Our starting design is an 82-residue minibinder, set against a YCII-related domain-containing protein from Actinomycetes.

Here is the target sequence: MPQYAFLIYEKEIPVEDIPPEVMEANLAAPEKIEAMGARIVSEYPMQPGSTATTLQKGGAITDGPFIEGKETVAGVFVVECRDLDQAIAIGKLLPIMDGGIEIRPLHEM

And here is the starting binder: LRNLAGRGPLSSAEIREAVRELIHAFYAAKREGALGDPDVAADLRRFATQIKEQARRNPDFRLPFQPYHQLFDRIDRGPRPQ

This is the structural model for those sequences.
Amino acid sequence: MPQYAFLIYEKEIPVEDIPPEVMEANLAAPEKIEAMGARIVSEYPMQPGSTATTLQKGGAITDGPFIEGKETVAGVFVVECRDLDQAIAIGKLLPIMDGGIEIRPLHEM
Amino acid sequence: LRNLAGRGPLSSAEIREAVRELIHAFYAAKREGALGDPDVAADLRRFATQIKEQARRNPDFRLPFQPYHQLFDRIDRGPRPQ
């Protein structure tokens, strides 16, 4: 089965300001994904964008993410599923606050 | 909050229920203005630590993504405001 990367972009807010319903939906998501016949291959939650270090062309080193903005990559996970339609259905299980989820197929070997 | 110390390994469903209990307790404490109370913070931290130990012992439990790491980190920090 093909694999899809899910790049999670979110505006960073204090966890106490995250609605508990969002926390509940995220807690339930792994089981729902597996119940669809998909397999979670890997999960890479990331520390805040303020912890990022960027290497620029020419050797410059800067603090912060490469693309400056309000939304930053919060994590990446990979799911093995049937097709893009299923990948989109999986993505819809995750609440989107101030950001988005980018779904990108991985190269198959 | 329950005491998970000394328990044998919990199933994935049991760990998930414990995480749900932690979520409810954290946001109830926030709603009541009690997150700064040292006894509340210590109880949350104890329970969160026990959950992390159980999750480490269960390779089938999938720790939910980024928000839960933020929750555990916030609880470990304790009552200090940002």
């Amino acid at each position: 089965m093909p694999q899809y990367a899910f790049l999670i972009y979110e505006k960073e807010i204090p966890v106490e300001d995250i609605p508990p319903e969002v926390m509940e939906a995220n807690l339930a998501a792994p089981e729902k994904i597996e119940a669809m016949g998909a397999r979670i291959v890997s999960e890479y939650p990331m520390q805040p964008g303020s912890t990022a270090t960027t290497l620029q062309k020419g050797g410059a080193i800067t603090d912060g993410p490469f693309i400056e903005g309000k939304e930053t990559v919060a994590g990446v996970f990979v799911v093995e599923c049937r097709d893009l339609d299923q990948a989109i259905a999986i993505g819809k299980l995750l609440p989107i606050m101030d950001g988005g989820i980018e779904i990108r197929p991985l190269h198959e070997m | 909050l329950r005491n998970l110390a000394g328990r044998g390994p919990l199933s994935s469903a049991e760990i998930r229920e414990a995480v749900r209990e932690l979520i409810h307790a954290f946001y109830a404490a926030k709603r009541e203005g009690a997150l700064g109370d040292p006894d509340v913070a210590a109880d949350l931290r104890r329970f969160a630590t026990q959950i992390k130990e159980q999750a480490r012992r269960n390779p089938d439990f999938r720790l939910p993504f980024q928000p839960y790491h933020q929750l555990f980190d916030r609880i470990d920090r304790g009552p200090r405001p940002q």

The binder meets the target with its first and third helices and the loop leading into the third. The helices cover the target's Val15, Met23 and Leu27, with arginines reaching to nearby glutamates, while the loop sets Phe65 against the target's Phe77 and Leu94. Every structure and binding effect we discuss is computed, not measured. We compare each mutant with its parent, the best design up to that point.

## Position 19

We begin with isoleucine in place of Val19, a first-helix residue resting on the target's Leu27. Against the target, this mutant is predicted to perform better than the parent, and it becomes the new parent. Isoleucine touches the same leucine, and its extra carbon may fill the space more snugly.

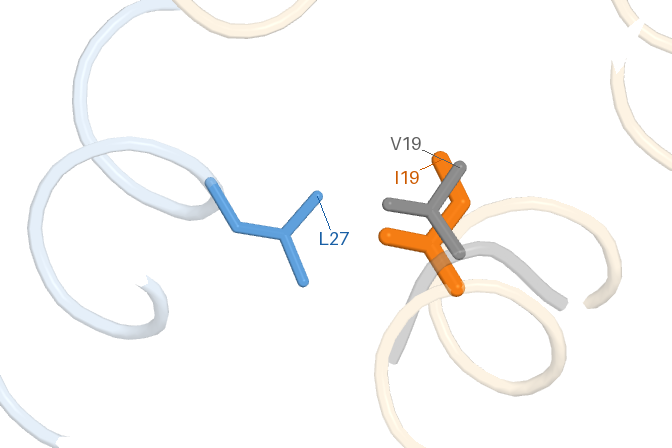
Isoleucine in place of Val19 beside the target's Leu27, with the old side chain gray, the new one orange and the target blue. Each close-up shows one of several predicted models, with close polar atoms joined by dashes; only those that persist from model to model count as bonds in the text.

## Position 74

Next is lysine in place of Arg74, which lies against the target's Val15 from the third helix and forms a salt bridge with its Glu16. Predicted affinity is essentially unaltered, so the parent stays. Lysine keeps both partners, suggesting that either positive side chain will serve.

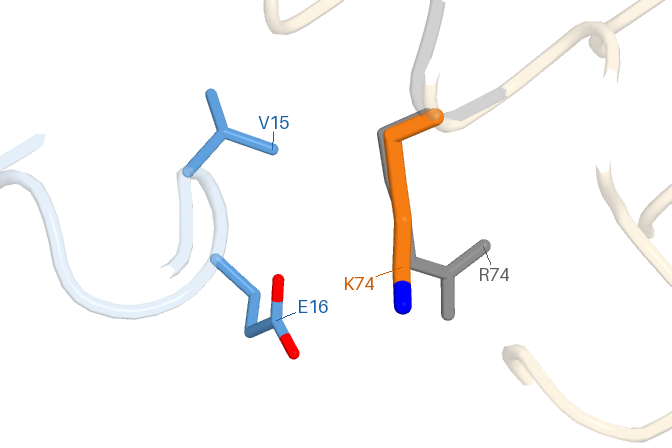
Lysine in place of Arg74, with the target's Val15 and Glu16.

## Positions 19 and 74

Now take valine in place of Ile19, on the target's Leu27, and histidine in place of Arg74, on its Val15 and Glu16. As a result, computed affinity decreases. Valine still touches the leucine, but histidine, shorter than arginine and mostly neutral, loses the salt bridge. Undoing the earlier gain could explain the drop by itself, so histidine's share is uncertain.

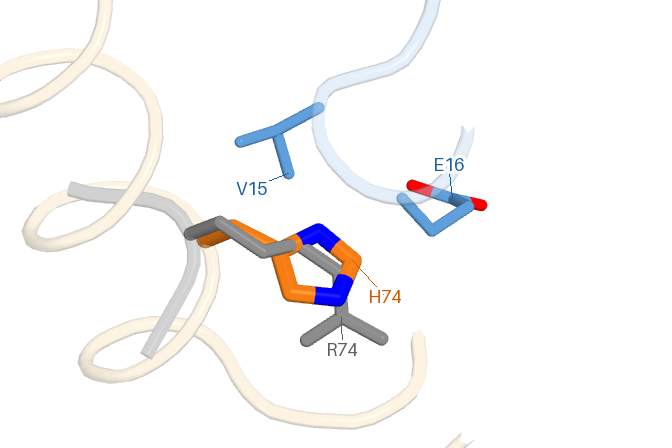
Histidine in place of Arg74, with the target's Val15 and Glu16.

## Positions 26, 63 and 69

This mutant has histidine in place of Phe26, alanine in place of Leu63 and methionine in place of His69. On the target, the phenylalanine covers Val15 and Glu16, the leucine grazes Pro30 and Glu43, and the original histidine meets Pro45. The mutant is predicted to perform far worse than the parent.

Methionine keeps the contact with the target's Pro45 and alanine gains a backbone hydrogen bond to its Glu43, but the binder's His26 finds no lasting partner. Lost phenylalanine packing is a plausible cause, though we cannot separate the replacements.

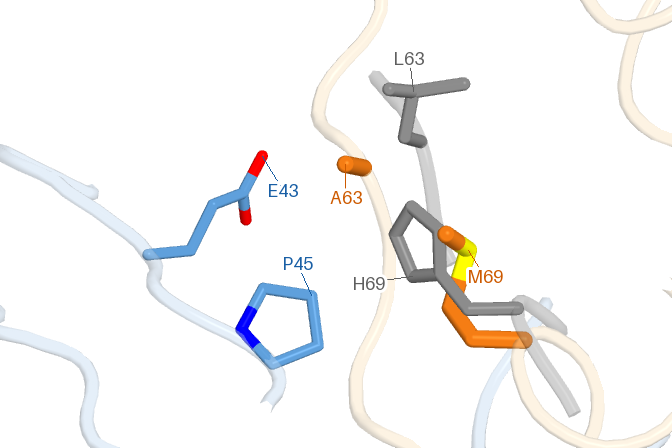
Alanine in place of Leu63 and methionine in place of His69, with the target's Glu43 and Pro45.

## Position 26

Consider tyrosine in place of Phe26, which adds a hydroxyl to the ring lying on the target's Val15 and Glu16. Predicted affinity is severely compromised. The mutant cannot be placed reliably on the target, so we have no contacts to explain why. Perhaps this site accommodates a polar ring tip poorly.

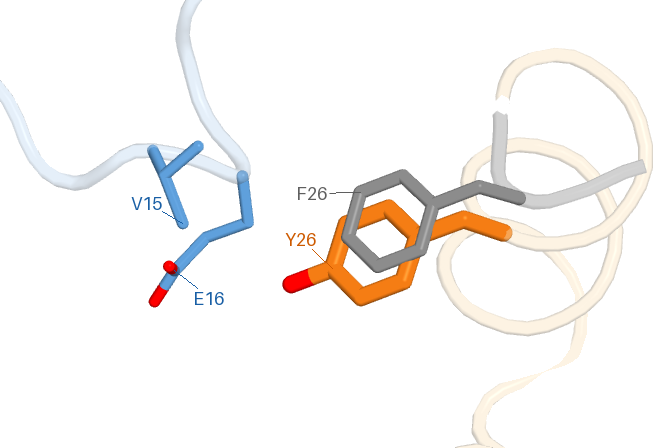
Tyrosine in place of Phe26, with the target's Val15 and Glu16.

## Positions 16 and 20

Here we have methionine in place of Arg16 and tyrosine in place of Arg20. The former arginine touches the target's Leu27 and pairs with its Glu31, while the latter pairs with its Glu24. With these replacements, modelled affinity decreases. Both new side chains lie on the target's Leu27, and tyrosine also meets its Glu24, but that packing apparently fails to repay the lost salt bridges.

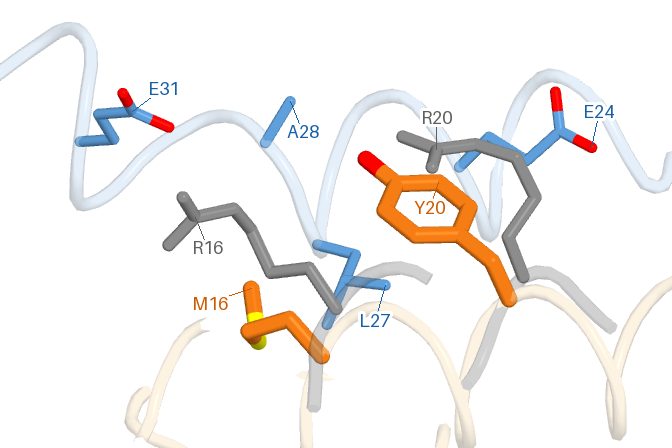
Tyrosine in place of Arg20 and methionine in place of Arg16, with the target's Glu24, Leu27 and Glu31.

## Positions 66, 70 and 74

Along the third helix come serine in place of Gln66, arginine in place of Gln70 and phenylalanine in place of Arg74. The binder's Gln66 touches the target's Pro45 and Ala74 and hydrogen-bonds to its Met46 backbone. The other two rest on the target's Val15, with the arginine also bridging to its Glu16. This form is expected to perform worse than the parent.

The new arginine bonds to the target's Ile13 backbone, but serine hardly reaches the surface, and phenylalanine packs without a salt bridge. Either loss could outweigh the gain.

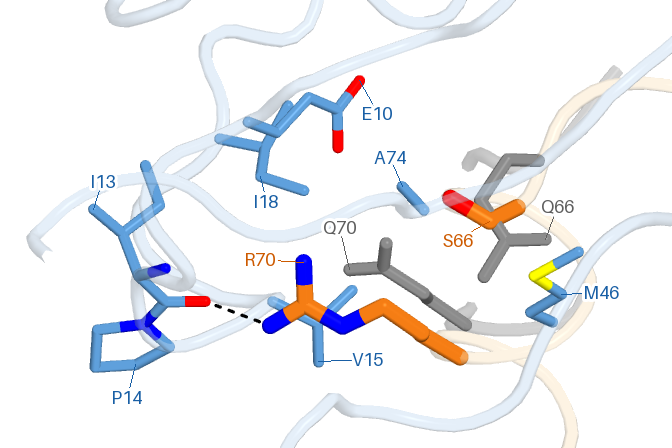
Arginine in place of Gln70 and serine in place of Gln66, with target residues including Ile13, Val15, Met46 and Ala74.

## Positions 66 and 68

Now we have arginine in place of Gln66 and leucine in place of Tyr68. The glutamine meets the target's Pro45, Met46 and Ala74. The tyrosine, well engaged in the starting model, only brushes the target's Met23 in this parent. Predicted affinity is greatly improved, and both replacements go forward.

Arginine forms salt bridges with the target's Glu10 and Glu12 while still touching its Ala74. Leucine settles against the target's Met23, Asn26 and Leu27. Charge pairing and a closer hydrophobic fit may both contribute, but this mutant cannot divide the credit.

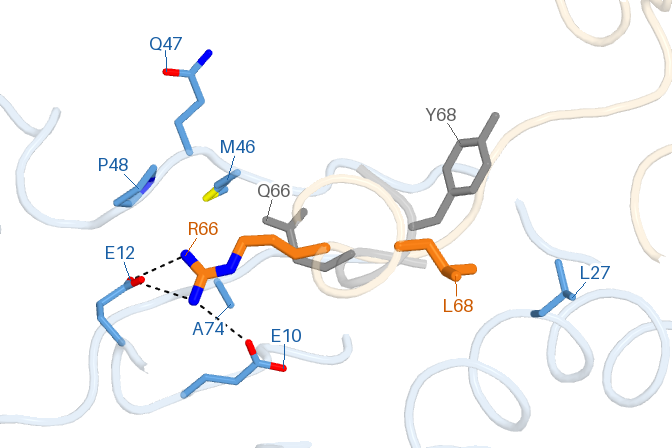
Arginine in place of Gln66 and leucine in place of Tyr68, with target residues including Glu10, Glu12, Leu27 and Ala74.

## Position 76

With glutamate in place of Asp76, we change a third-helix residue that has no persistent target contact. Computed affinity holds, and we keep the parent. Glutamate finds no partner either and carries the same charge, so the target probably sees little difference.

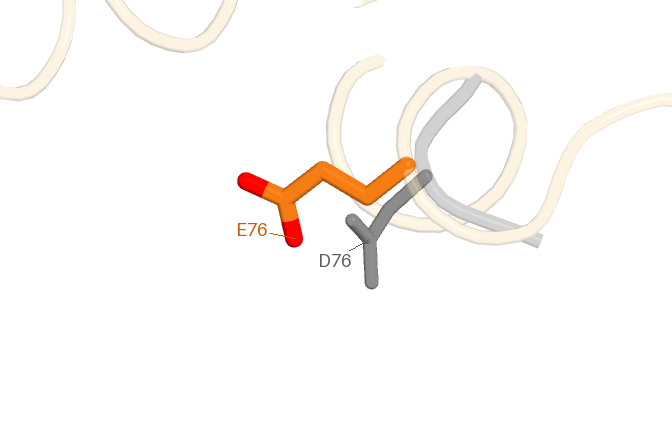
Glutamate in place of Asp76, with no target residue near enough to draw.

## Positions 26, 63 and 66

This mutant carries tryptophan in place of Phe26, proline in place of Leu63 and glutamate in place of Arg66. On the target, the phenylalanine touches Glu16, the leucine skims Glu43, and the arginine pairs with Glu10 and Glu12. The mutant is predicted to perform worse than the parent.

Tryptophan covers the target's Val15 and Glu16, and proline stays marginal, while the binder's Phe65 loses a backbone hydrogen bond to the target's Glu43. The new glutamate rests on the target's Pro45 and Ala74 without salt bridges. Putting negative charge near an acidic patch probably hurts, though the other replacements may too.

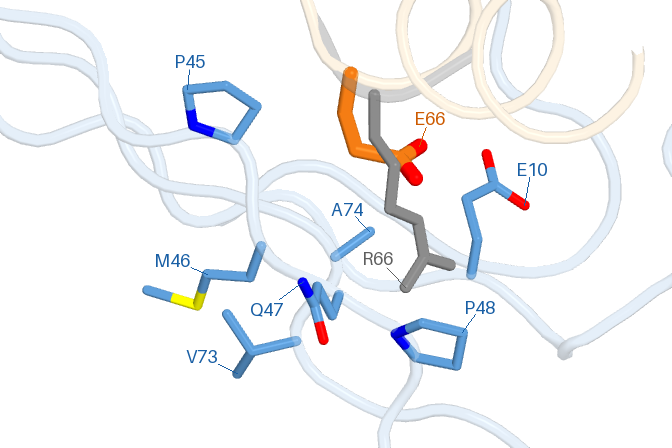
Glutamate in place of Arg66, with target residues including Glu10, Pro45 and Ala74.

## Position 24

Next comes arginine in place of His24, which just grazes the target's Glu24. Modelled affinity is about unaltered, and the parent stays. Arginine makes no stable contact, so merely putting a positive charge near a glutamate seems insufficient.

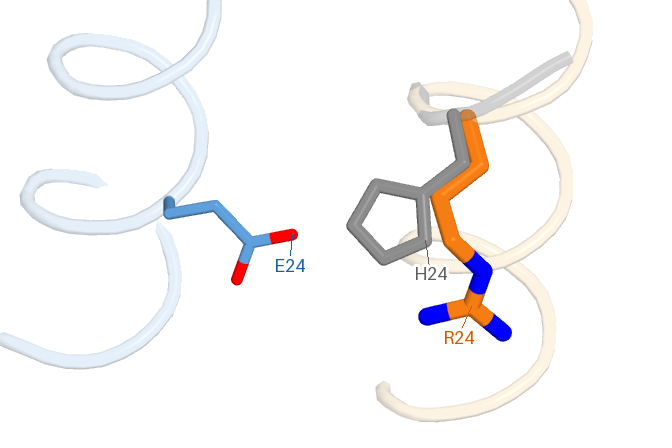
Arginine in place of the binder's His24, with the target's Glu24.

## Positions 16 and 80

Take isoleucine in place of Arg16, which meets the target's Leu27 and Glu31, and tryptophan in place of Arg80, a loop residue off the interface. After these replacements, predicted affinity holds, and neither is kept. Isoleucine preserves the leucine contact, and tryptophan stays unengaged. The salt bridge to the target's Glu31 therefore looks dispensable, hinting that the earlier drop at binder positions 16 and 20 owes more to losing Arg20.

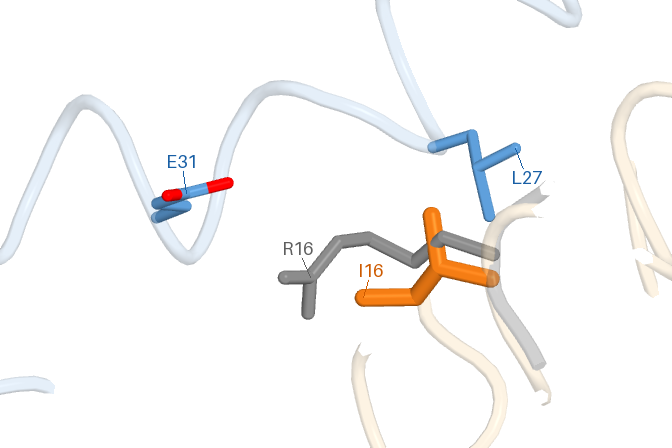
Isoleucine in place of Arg16, with the target's Leu27 and Glu31.

## Positions 63 and 74

Here is glycine in place of Leu63, which skims the target's Glu43, with asparagine in place of Arg74, the partner of its Val15 and Glu16. This form is expected to bind less well than the parent.

Asparagine keeps the valine contact but loses the salt bridge. Glycine gains a backbone hydrogen bond to the target's Glu43 as the binder's Phe65 loses its own. The missing charge, a looser loop or both could be responsible.

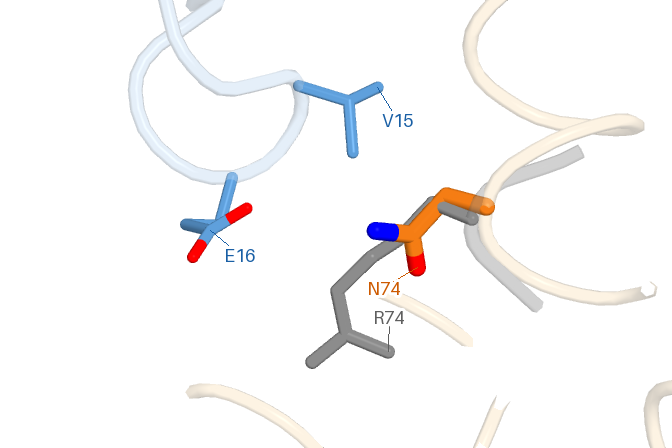
Asparagine in place of Arg74, with the target's Val15 and Glu16.

## Position 68

Now consider methionine in place of Leu68, which sits on the target's Met23, Asn26 and Leu27. Predicted affinity is effectively unaltered, so leucine stays. The new side chain loses the asparagine but keeps both hydrophobic partners, suggesting that either nonaromatic, greasy residue suits this spot.

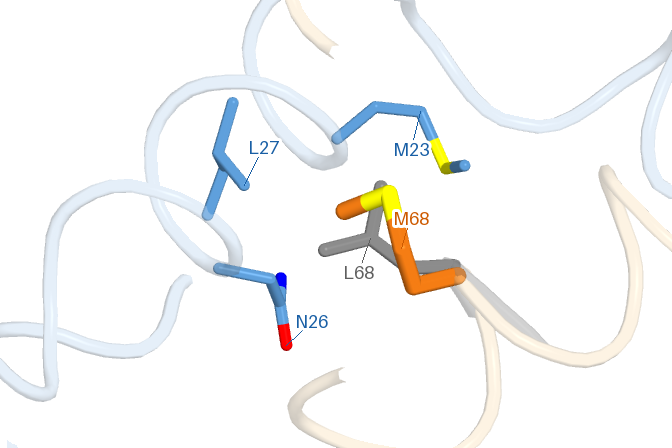
Methionine in place of Leu68, with the target's Met23, Asn26 and Leu27.

## Positions 65 and 66

We turn to tyrosine in place of Phe65 and methionine in place of Arg66. The phenylalanine nestles among the target's Asn26, Ala29, Pro30, Glu43, Phe77 and Leu94, and the arginine pairs with its Glu10 and Glu12. As a result of these replacements, computed affinity decreases sharply.

Tyrosine keeps much of the packing and hydrogen-bonds to the target's Glu43, while methionine touches only its Ala74. The lost salt bridges are a likely cost, and burying a hydroxyl in a largely nonpolar site may be another. Neither replacement is tested alone.

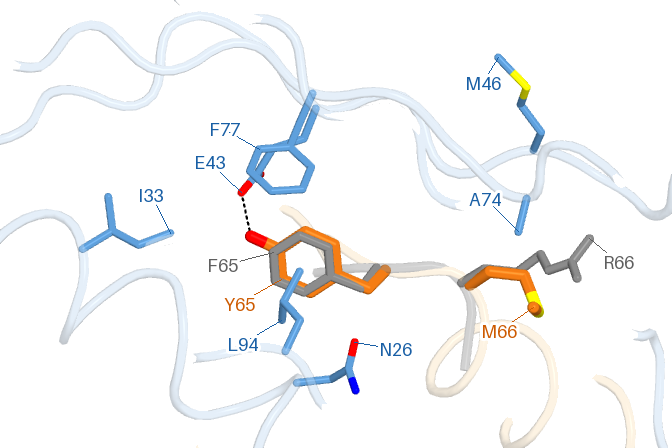
Tyrosine in place of Phe65 and methionine in place of Arg66, with target residues including Asn26, Glu43, Ala74, Phe77 and Leu94.

## Positions 27 and 68

This mutant has phenylalanine in place of Tyr27 and tyrosine in place of Leu68. The original tyrosine hydrogen-bonds to the target's backbone at Val15 and Ile18 and lies on its Pro20 and Met23. The leucine covers the target's Met23, Asn26 and Leu27. The mutant is predicted to perform far worse than the parent.

Phenylalanine still packs but has no hydroxyl for those backbone bonds, and the new tyrosine scarcely reaches the target's Met23. Both sites plausibly contribute to the loss.

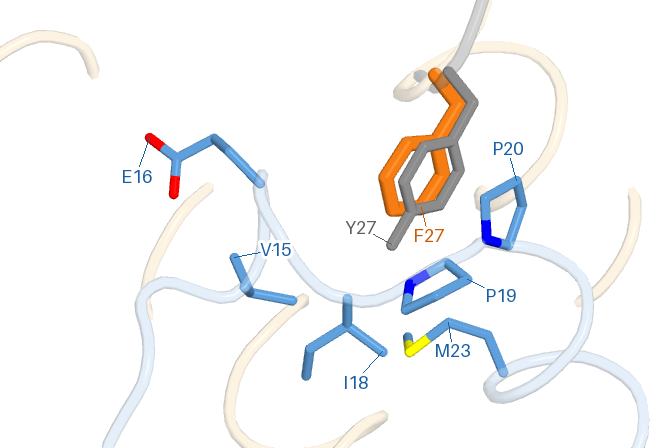
Phenylalanine in place of Tyr27, with target residues including Val15, Ile18, Pro20 and Met23.

## Positions 38, 74 and 76

Here we combine leucine in place of Pro38, lysine in place of Arg74 and glutamate in place of Asp76. Of the old residues, only the arginine engages the target, at Val15 and Glu16. Predicted affinity is improved, and all three replacements are kept.

Lysine retains the valine contact and the salt bridge, and the other two remain off the interface, so the contacts do not explain the gain. The lysine and glutamate replacements each make little difference alone. Removing proline may steady the binder's second helix, but no mutant isolates that change.

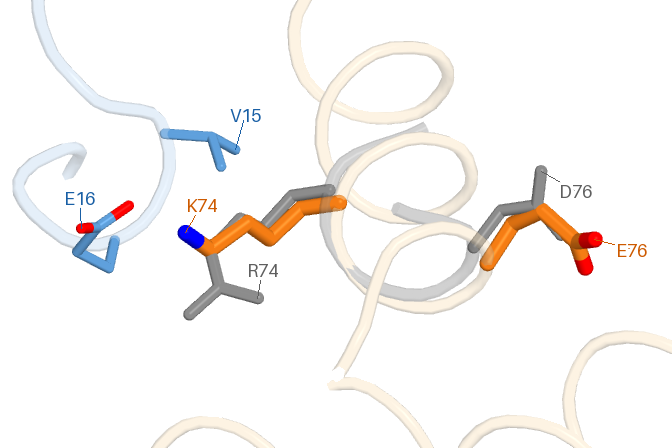
Lysine in place of Arg74 and glutamate in place of Asp76, with the target's Val15 and Glu16.

## What the target wants

That mutant is our best design overall, with a confidently modelled interface and far better predicted binding than the start. It carries forward Ile19, Leu38, Arg66, Leu68, Lys74 and Glu76.

Here is its sequence: LRNLAGRGPLSSAEIREAIRELIHAFYAAKREGALGDLDVAADLRRFATQIKEQARRNPDFRLPFRPLHQLFDKIERGPRPQ

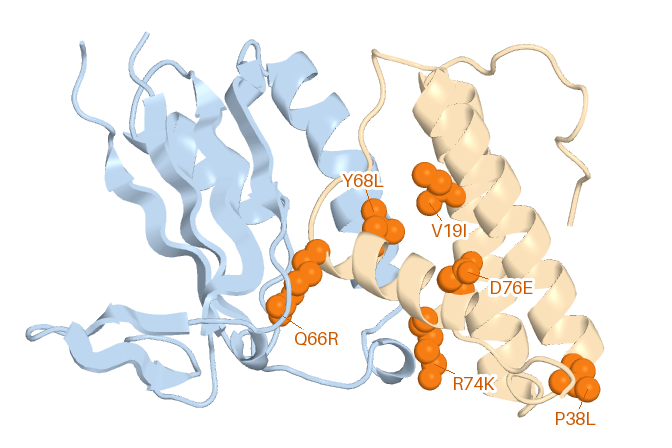
The whole final complex, with the target pale blue, the binder pale orange and the side chains that differ from the start as orange spheres.

The predictions favor a hydrophobic center bordered by well-placed positive charges. In the center, they favor isoleucine at binder position 19 and leucine or methionine at 68, which join the binder's Ile23, Pro67 and Leu71 over the target's Met23 and Leu27. They also favor keeping phenylalanine at binder positions 26 and 65, and tyrosine at 27, whose hydroxyl reaches the target's backbone.

Around the edge, they favor arginine at binder position 66 for the target's Glu10 and Glu12, lysine or arginine at 74 for its Glu16, and probably arginine at 20 for its Glu24. Binder positions 16, 24, 76 and 80 appear more tolerant.

The clearest thing to avoid in the binder is tyrosine at 26. With less certainty, because these replacements come in combinations, the predictions also argue against histidine or tryptophan at 26, tyrosine at 65 or 68, losing the hydroxyl at 27, small residues or proline at 63, and giving up the positive charge at 20, 66 or 74.